The target was a NUDIX domain-containing protein from Chloroflexota, and the binder was a 73-residue miniprotein with two helices joined by a loop. The site on the target spanned aromatic and other hydrophobic side chains on its strands, the surrounding loops and one face of a helix.

Target sequence: MPLLTTLHRADGINIHGKIIERTAVRAVIQRGQSLLMIFSAHVGDYKVPGGGVDAGETHEQALHREVSEECGAELSHIGEEIGSVVEYNHAKNDGFETFKMTSHYYRCEVTDGFGAQNLDGYERDLGFMPAWIEIDDAIRINKLALSTVNAPGWLRREIFVLEYLRNDGGTSLITHRQ

Starting binder: HSSSDDERRERRRERIRRSLERMRALLLRRIRHLRRNRHHHGHGMSRAEANELIRHLQRILERVREALAALRQ

Here is the predicted structure of the unmutated complex.
Amino acid sequence: MPLLTTLHRADGINIHGKIIERTAVRAVIQRGQSLLMIFSAHVGDYKVPGGGVDAGETHEQALHREVSEECGAELSHIGEEIGSVVEYNHAKNDGFETFKMTSHYYRCEVTDGFGAQNLDGYERDLGFMPAWIEIDDAIRINKLALSTVNAPGWLRREIFVLEYLRNDGGTSLITHRQ
Amino acid sequence: HSSSDDERRERRRERIRRSLERMRALLLRRIRHLRRNRHHHGHGMSRAEANELIRHLQRILERVREALAALRQ
Repeated sequence: MPLLTTLHRADGINIHGKIIERTAVRAVIQRGQSLLMIFSAHVGDYKVPGGGVDAGETHEQALHREVSEECGAELSHIGEEIGSVVEYNHAKNDGFETFKMTSHYYRCEVTDGFGAQNLDGYERDLGFMPAWIEIDDAIRINKLALSTVNAPGWLRREIFVLEYLRNDGGTSLITHRQ
Repeated sequence: HSSSDDERRERRRERIRRSLERMRALLLRRIRHLRRNRHHHGHGMSRAEANELIRHLQRILERVREALAALRQ
């Protein structure tokens, strides 16, 4: 699956140093020109549902879990991987220089209807709320949010992926559904 | 349809209400913050950009208010 891009969250990151790694999976759920995304009431931005793969989980298991937790939704289909994005940052943990996150984006579909979320404390503080939003609007709003002092560190990744989907990836989602 | 089904629906309704009330509070706080910080010149975000984000948050706030009103019926 293609590496779409690599982003550095800071200057002077030693990618050859001692690295701590995480793998995340993220569900691109599209209906027409809209995506199911997570709005943060605290920041005012939109993210693709997803999160880290826990020990012992497959990517499919993590996708099901994360969409259920963040959106209260059930995946009816997990399709092809669109690609991945790598992010580097300084590590927070003693003994490591560099943090590496690899986010894998998958085309997915959900059933109708939404149940209860199961948010953690961080997600509750950010006021996570599932919402259908048009891709162009999500890009526009995220760029406005990027200009604020509260912008999450990962927001540039989401903007990149949304622009990628608008330009190249968006049309194949419609034809794949048959 | 049983009384335990009624109890589940009421608990679900209450959880939704609490979530919407939290969302309303967060949205109001964010809007106030954006309005106040626009009076500090040179802070990275143009007045027009701040107003656009505020309008977006206000539209969401209106939907949250409508959902809360619907729960009262």

All structures and outcomes here are computed predictions, untested by experiment. Each design was made from the template, meaning the best binder so far.

## Design 1: I60Y

The sequence containing I60Y was predicted to bind far more loosely than the starting template and was dropped. In binder helix 2, Ile60 had rested against target Phe39. Tyrosine kept that contact and reached target Met129 and Ala131, but binder Arg30 lost its hydrogen bond to the backbone of target Val43. The larger ring may have disturbed how the binder sat.

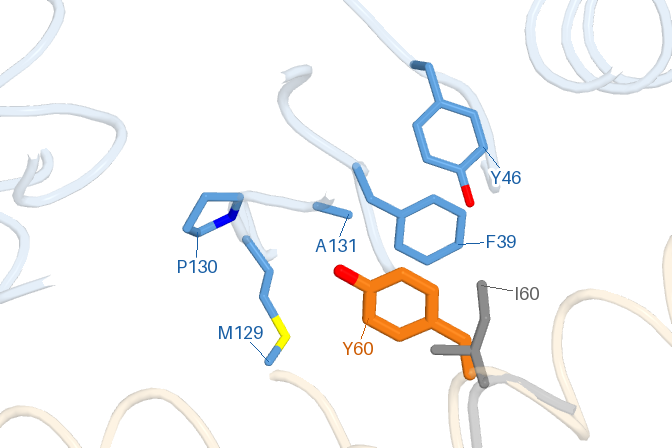
I60Y, with the old side chain in gray, the new one in orange and target residues including Phe39, Met129 and Ala131 in blue. The close-ups each come from a single predicted structure, whose polar contacts are dashed; the text counts only contacts that most of the models share.

## Design 2: L27E

Modelling of L27E indicated severely impaired binding, so the template stood. Leu27, in binder helix 1, had covered target Phe39 and Ala41, whereas the glutamate variant could not be placed reliably. Burying a charge against these nonpolar residues was probably too costly.

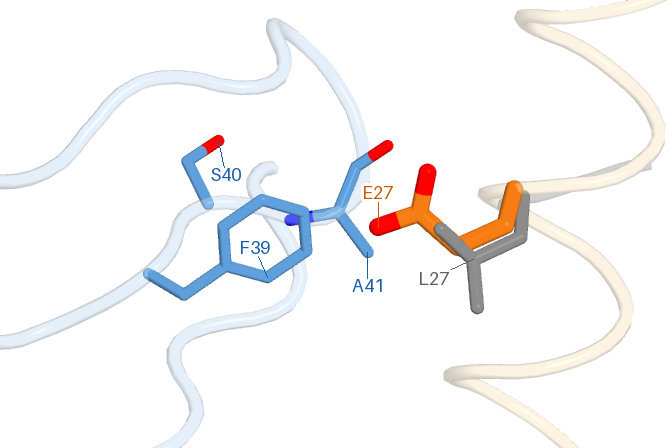
L27E laid onto the template's pose, near target Phe39, Ser40 and Ala41.

## Design 3: R72S

With R72S in place, the binder roughly matched the template in predicted binding, and the substitution was not kept. Neither side chain made lasting contact with the target from the end of helix 2, which likely explains the indifference.

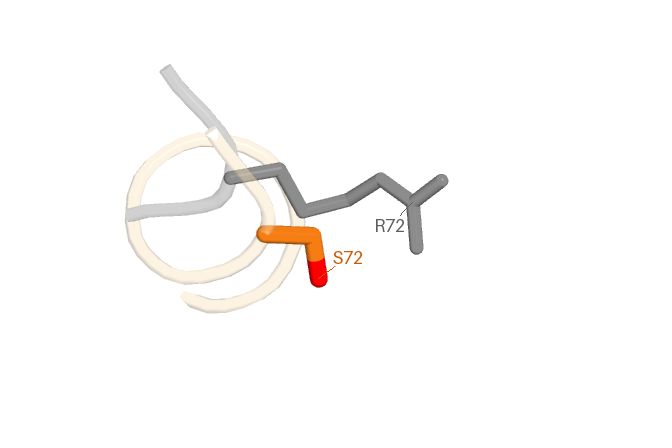
R72S, with no target residue close enough to be drawn.

## Design 4: H56F

The H56F sequence was predicted to bind much more loosely and was discarded. His56, in binder helix 2, had hydrogen-bonded to target Tyr46 while lying against it and target Ile141. Phenylalanine offers a ring without the nitrogens needed for that bond, which may be why no convincing binding arrangement emerged.

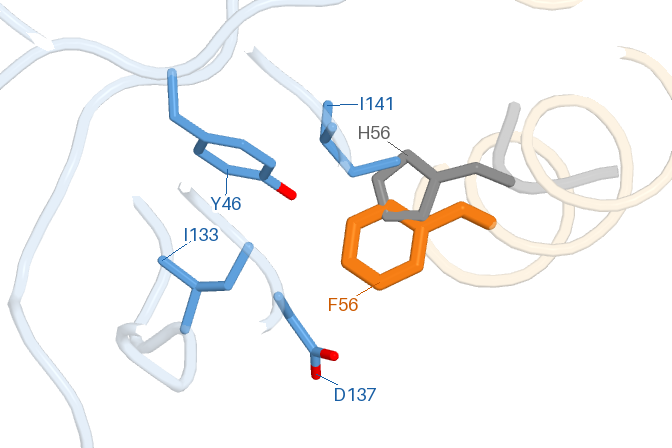
H56F near target Tyr46, Ile133, Asp137 and Ile141.

## Design 5: H56M

For H56M, the model gave greatly impaired binding, and histidine stayed. Methionine is flexible but cannot replace the hydrogen bond to target Tyr46. The binder's placement again became uncertain, suggesting that hydrophobic bulk alone was insufficient here.

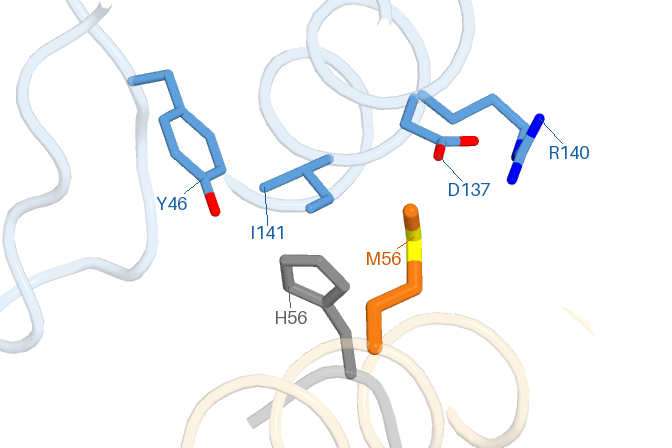
H56M near target Tyr46, Asp137, Arg140 and Ile141.

## Design 6: E52P

With E52P, the binder came out about level with the template in predicted binding and did not replace it. Glu52, in binder helix 2, had formed a salt bridge with target Arg140 and leaned on target Leu144. Proline lost the bridge and only grazed the leucine. New contacts from binder Met23 to target Phe128 and from binder Leu26 to target His42 may have compensated.

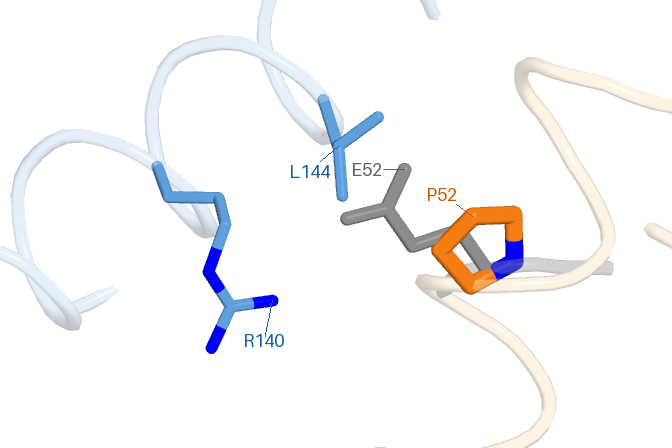
E52P beside target Arg140 and Leu144.

## Design 7: R22A and L57H

The sequence containing R22A and L57H was computed to bind far more loosely, and neither was retained. In helix 1, alanine removed binder Arg22's glancing contact with target Arg124. In helix 2, histidine touched target Phe39 as leucine had, but binder Leu27 lost its hold on that ring. A polar group may suit this hydrophobic patch poorly, though the substitutions were not tested separately.

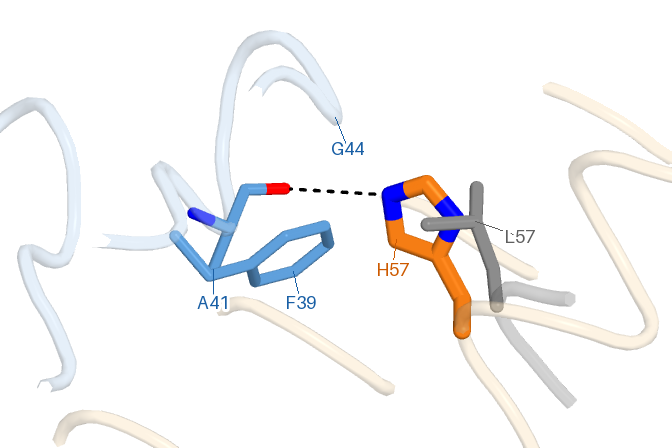
L57H near target Phe39, Ala41 and Gly44.

## Design 8: R15V and H56M

Modelling of R15V with H56M showed sharply impaired binding, leaving the template unchanged. No dependable complex was found. Binder Arg15, in helix 1, had made no steady target contact, and H56M alone had already been very damaging, so losing the bond to target Tyr46 was the likelier cause.

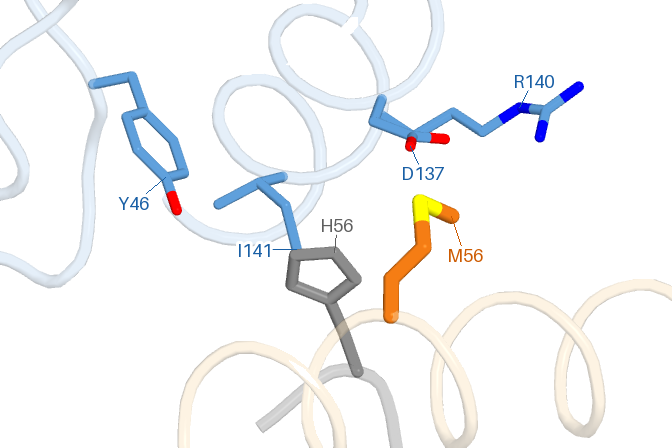
H56M in this pair, near target Tyr46, Arg140 and Ile141.

## Design 9: S19F

With S19F in place, the binder was predicted to outbind the template, and it became the new one. The small Ser19 in binder helix 1 had no lasting target partner, whereas phenylalanine reached target Arg124, Phe128 and Met129. Binder Met23 also gained contact with target Phe39, and binder Leu26 with target His42. The ring probably helped by covering unused surface beside the existing interface.

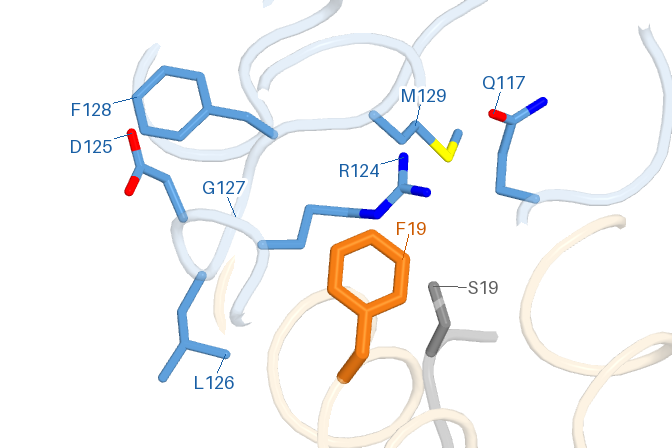
S19F among target residues including Arg124, Phe128 and Met129.

## Design 10: I16L and E49W

The sequence carrying I16L and E49W was predicted to bind much more loosely and was set aside. Binder Leu16 brushed target Arg124 from a helix 1 position that had lacked steady contact. In helix 2, tryptophan kept glutamate's contact with target Leu144 and added target Ser147, while binder Met45 lost contact with that leucine. Crowding by the bulky ring is plausible, but neither substitution was isolated.

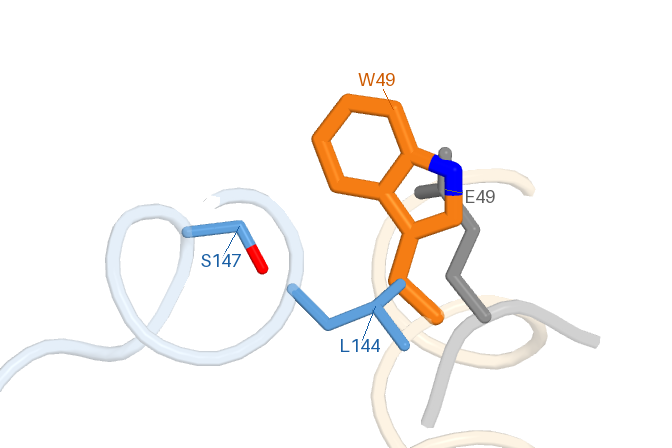
E49W beside target Leu144 and Ser147.

## Design 11: M23V

For M23V, the model gave essentially unaltered binding, and methionine stayed. From binder helix 1, Met23 had spanned target Phe39, Ala41, Gly127 and Met129, while the shorter valine reached only the last of these. The contacts do not explain why this cost so little.

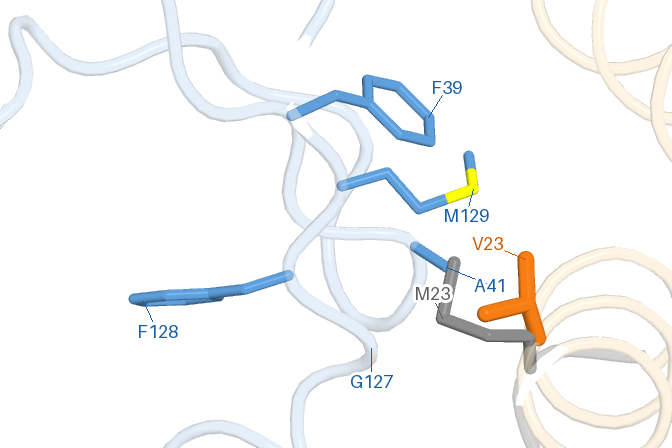
M23V near target Phe39, Ala41, Gly127 and Met129.

## Design 12: H56T

With H56T, the binder was predicted to fall far below the template and was dropped. It had no reliable position on the target. Threonine can form hydrogen bonds, but it was probably too short to reach target Tyr46 as histidine had.

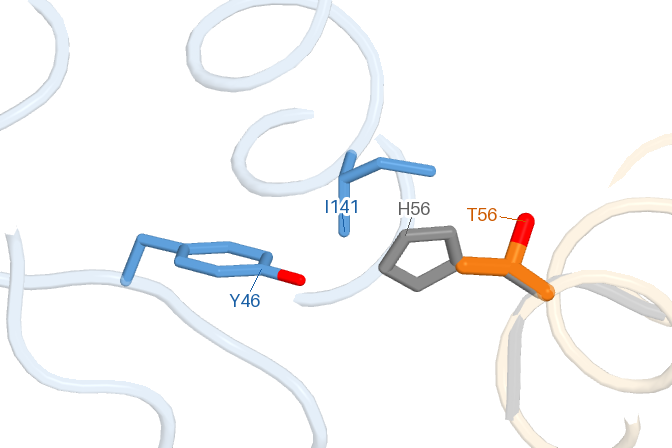
H56T laid onto the template's pose, near target Tyr46 and Ile141.

## Design 13: M45L and H56V

The sequence containing M45L and H56V was computed to bind far more loosely, and the pair was rejected. Met45, in the binder's loop, had lain against target Leu144, Ser147 and Thr148, but the variant's placement was too uncertain to show leucine's contacts. Valine cannot hydrogen-bond to target Tyr46 through its side chain, and the earlier results made H56V the main suspect.

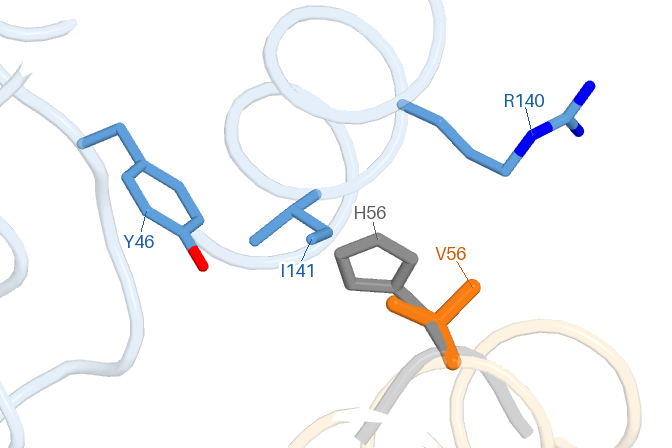
H56V near target Tyr46, Arg140 and Ile141.

## Design 14: I16M and H56N

Modelling of I16M with H56N indicated impaired binding, so neither was carried forward. Binder Met16 gained contact with target Leu119, and asparagine preserved histidine's hydrogen bond to target Tyr46 and its contact with target Ile141. However, the binder shifted: its Met23 and Leu27 came off target Phe39, and Leu27 also left target Ala41. The surviving bond may explain why the loss was milder than with other His56 replacements, although I16M could have contributed.

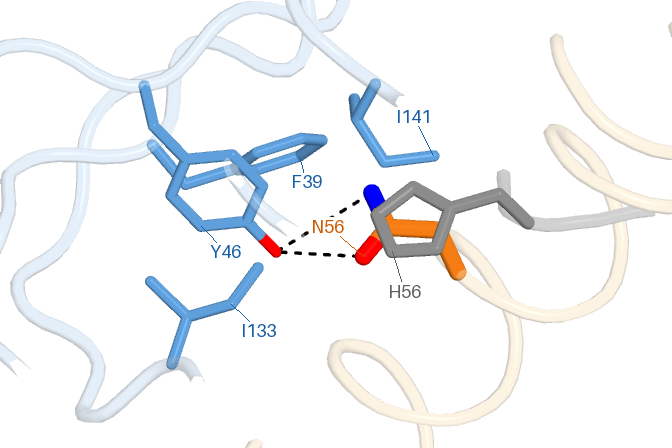
H56N near target Phe39, Tyr46, Ile133 and Ile141.

## Design 15: M45L and L53F

With M45L and L53F, the binder was predicted to outbind the template, and both joined S19F in the new one. Binder Leu45 kept methionine's contacts with target Leu144, Ser147 and Thr148. In binder helix 2, Leu53 had touched only target Leu144, while phenylalanine also reached target Gly44, Ile141 and Ala145. Farther away, binder Arg12 gained a salt bridge to target Asp120. Fuller packing against the target helix is a reasonable explanation, but the credit belongs to the pair.

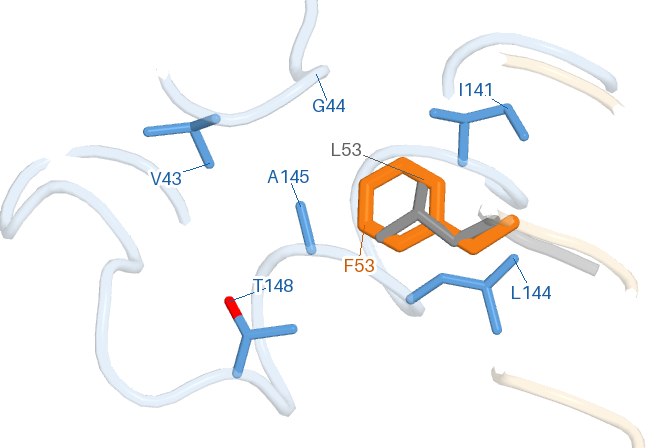
L53F among target residues including Gly44, Ile141, Leu144 and Ala145.

## Design 16: I60V

The I60V sequence was predicted to bind about as tightly as the template and was not adopted. Valine maintained isoleucine's contact with target Phe39. Taken with the tyrosine result, this suggests that a compact aliphatic side chain was enough here.

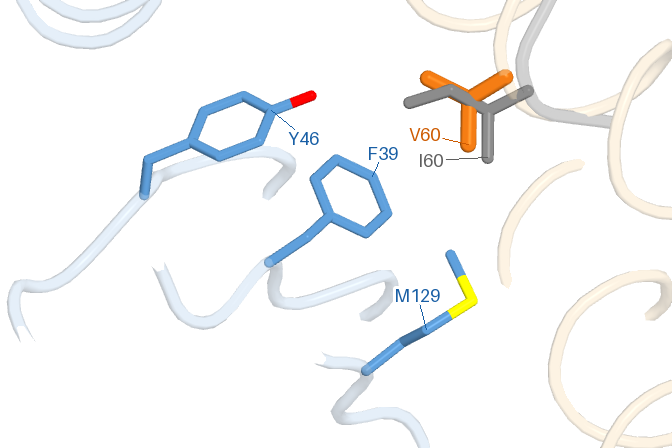
I60V near target Phe39, Tyr46 and Met129.

## Design 17: E52P

On the updated template, the model gave impaired binding for E52P, and glutamate stayed. Proline again lost the salt bridge, merely skimming target Arg140. This time binder Leu45 also lost contact with target Leu144, although binder Arg15 gained a salt bridge to target Asp120. Proline tends to strain helices, and its cost here apparently depended on the surrounding sequence.

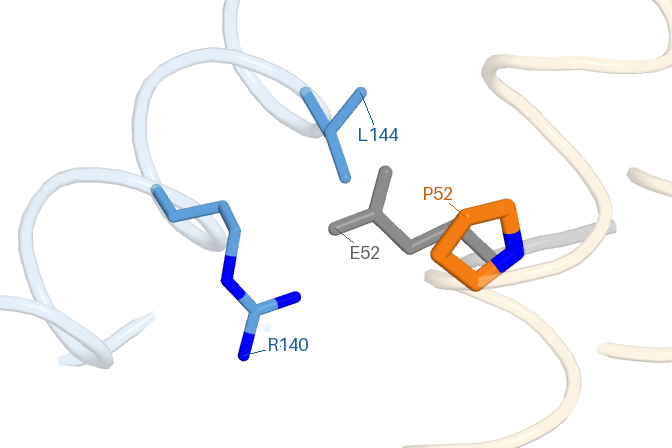
E52P on the updated template, beside target Arg140 and Leu144.

## The final binder

The best binder was design 15, carrying S19F, M45L and L53F. It was predicted to bind far better than the starting sequence, with a confidently modelled interface.

Final sequence: HSSSDDERRERRRERIRRFLERMRALLLRRIRHLRRNRHHHGHGLSRAEANEFIRHLQRILERVREALAALRQ

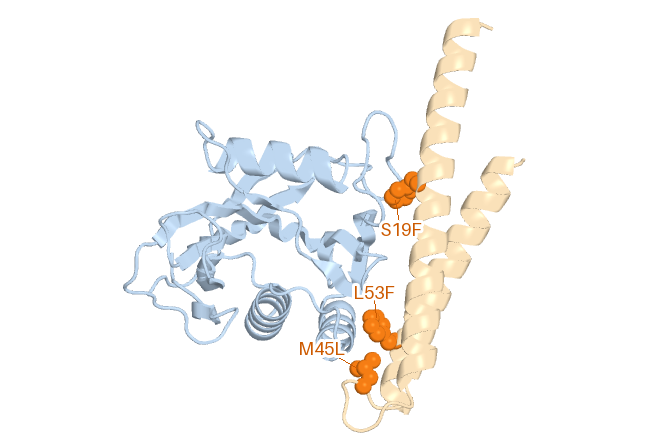
The final complex, with the target in pale blue, the binder in pale orange and the side chains changed by S19F, M45L and L53F as orange spheres.

## What this target wants

The predictions favor a hydrophobic binder face with well-placed polar anchors. The clearest anchor was binder His56, hydrogen-bonded to target Tyr46: every design replacing it fared worse, especially with a nonpolar side chain or threonine. Binder Glu52 is best left paired with target Arg140, since proline was neutral at best. Binder Arg30 hydrogen-bonded to target Val43, Thr148 and Asn150 in the final complex, but was never varied.

Around target Phe39, the predictions favor aliphatic side chains at binder positions 27, 57 and 60, with valine tolerated at 60 and at nearby 23. They argue against glutamate at 27, tyrosine at 60 and, less certainly, histidine at 57 or tryptophan at 49. The predicted gains came with aromatic rings that extended the interface while preserving its other contacts: binder Phe19 against target Phe128 and Met129, and binder Phe53, together with Leu45, against the target helix around Leu144.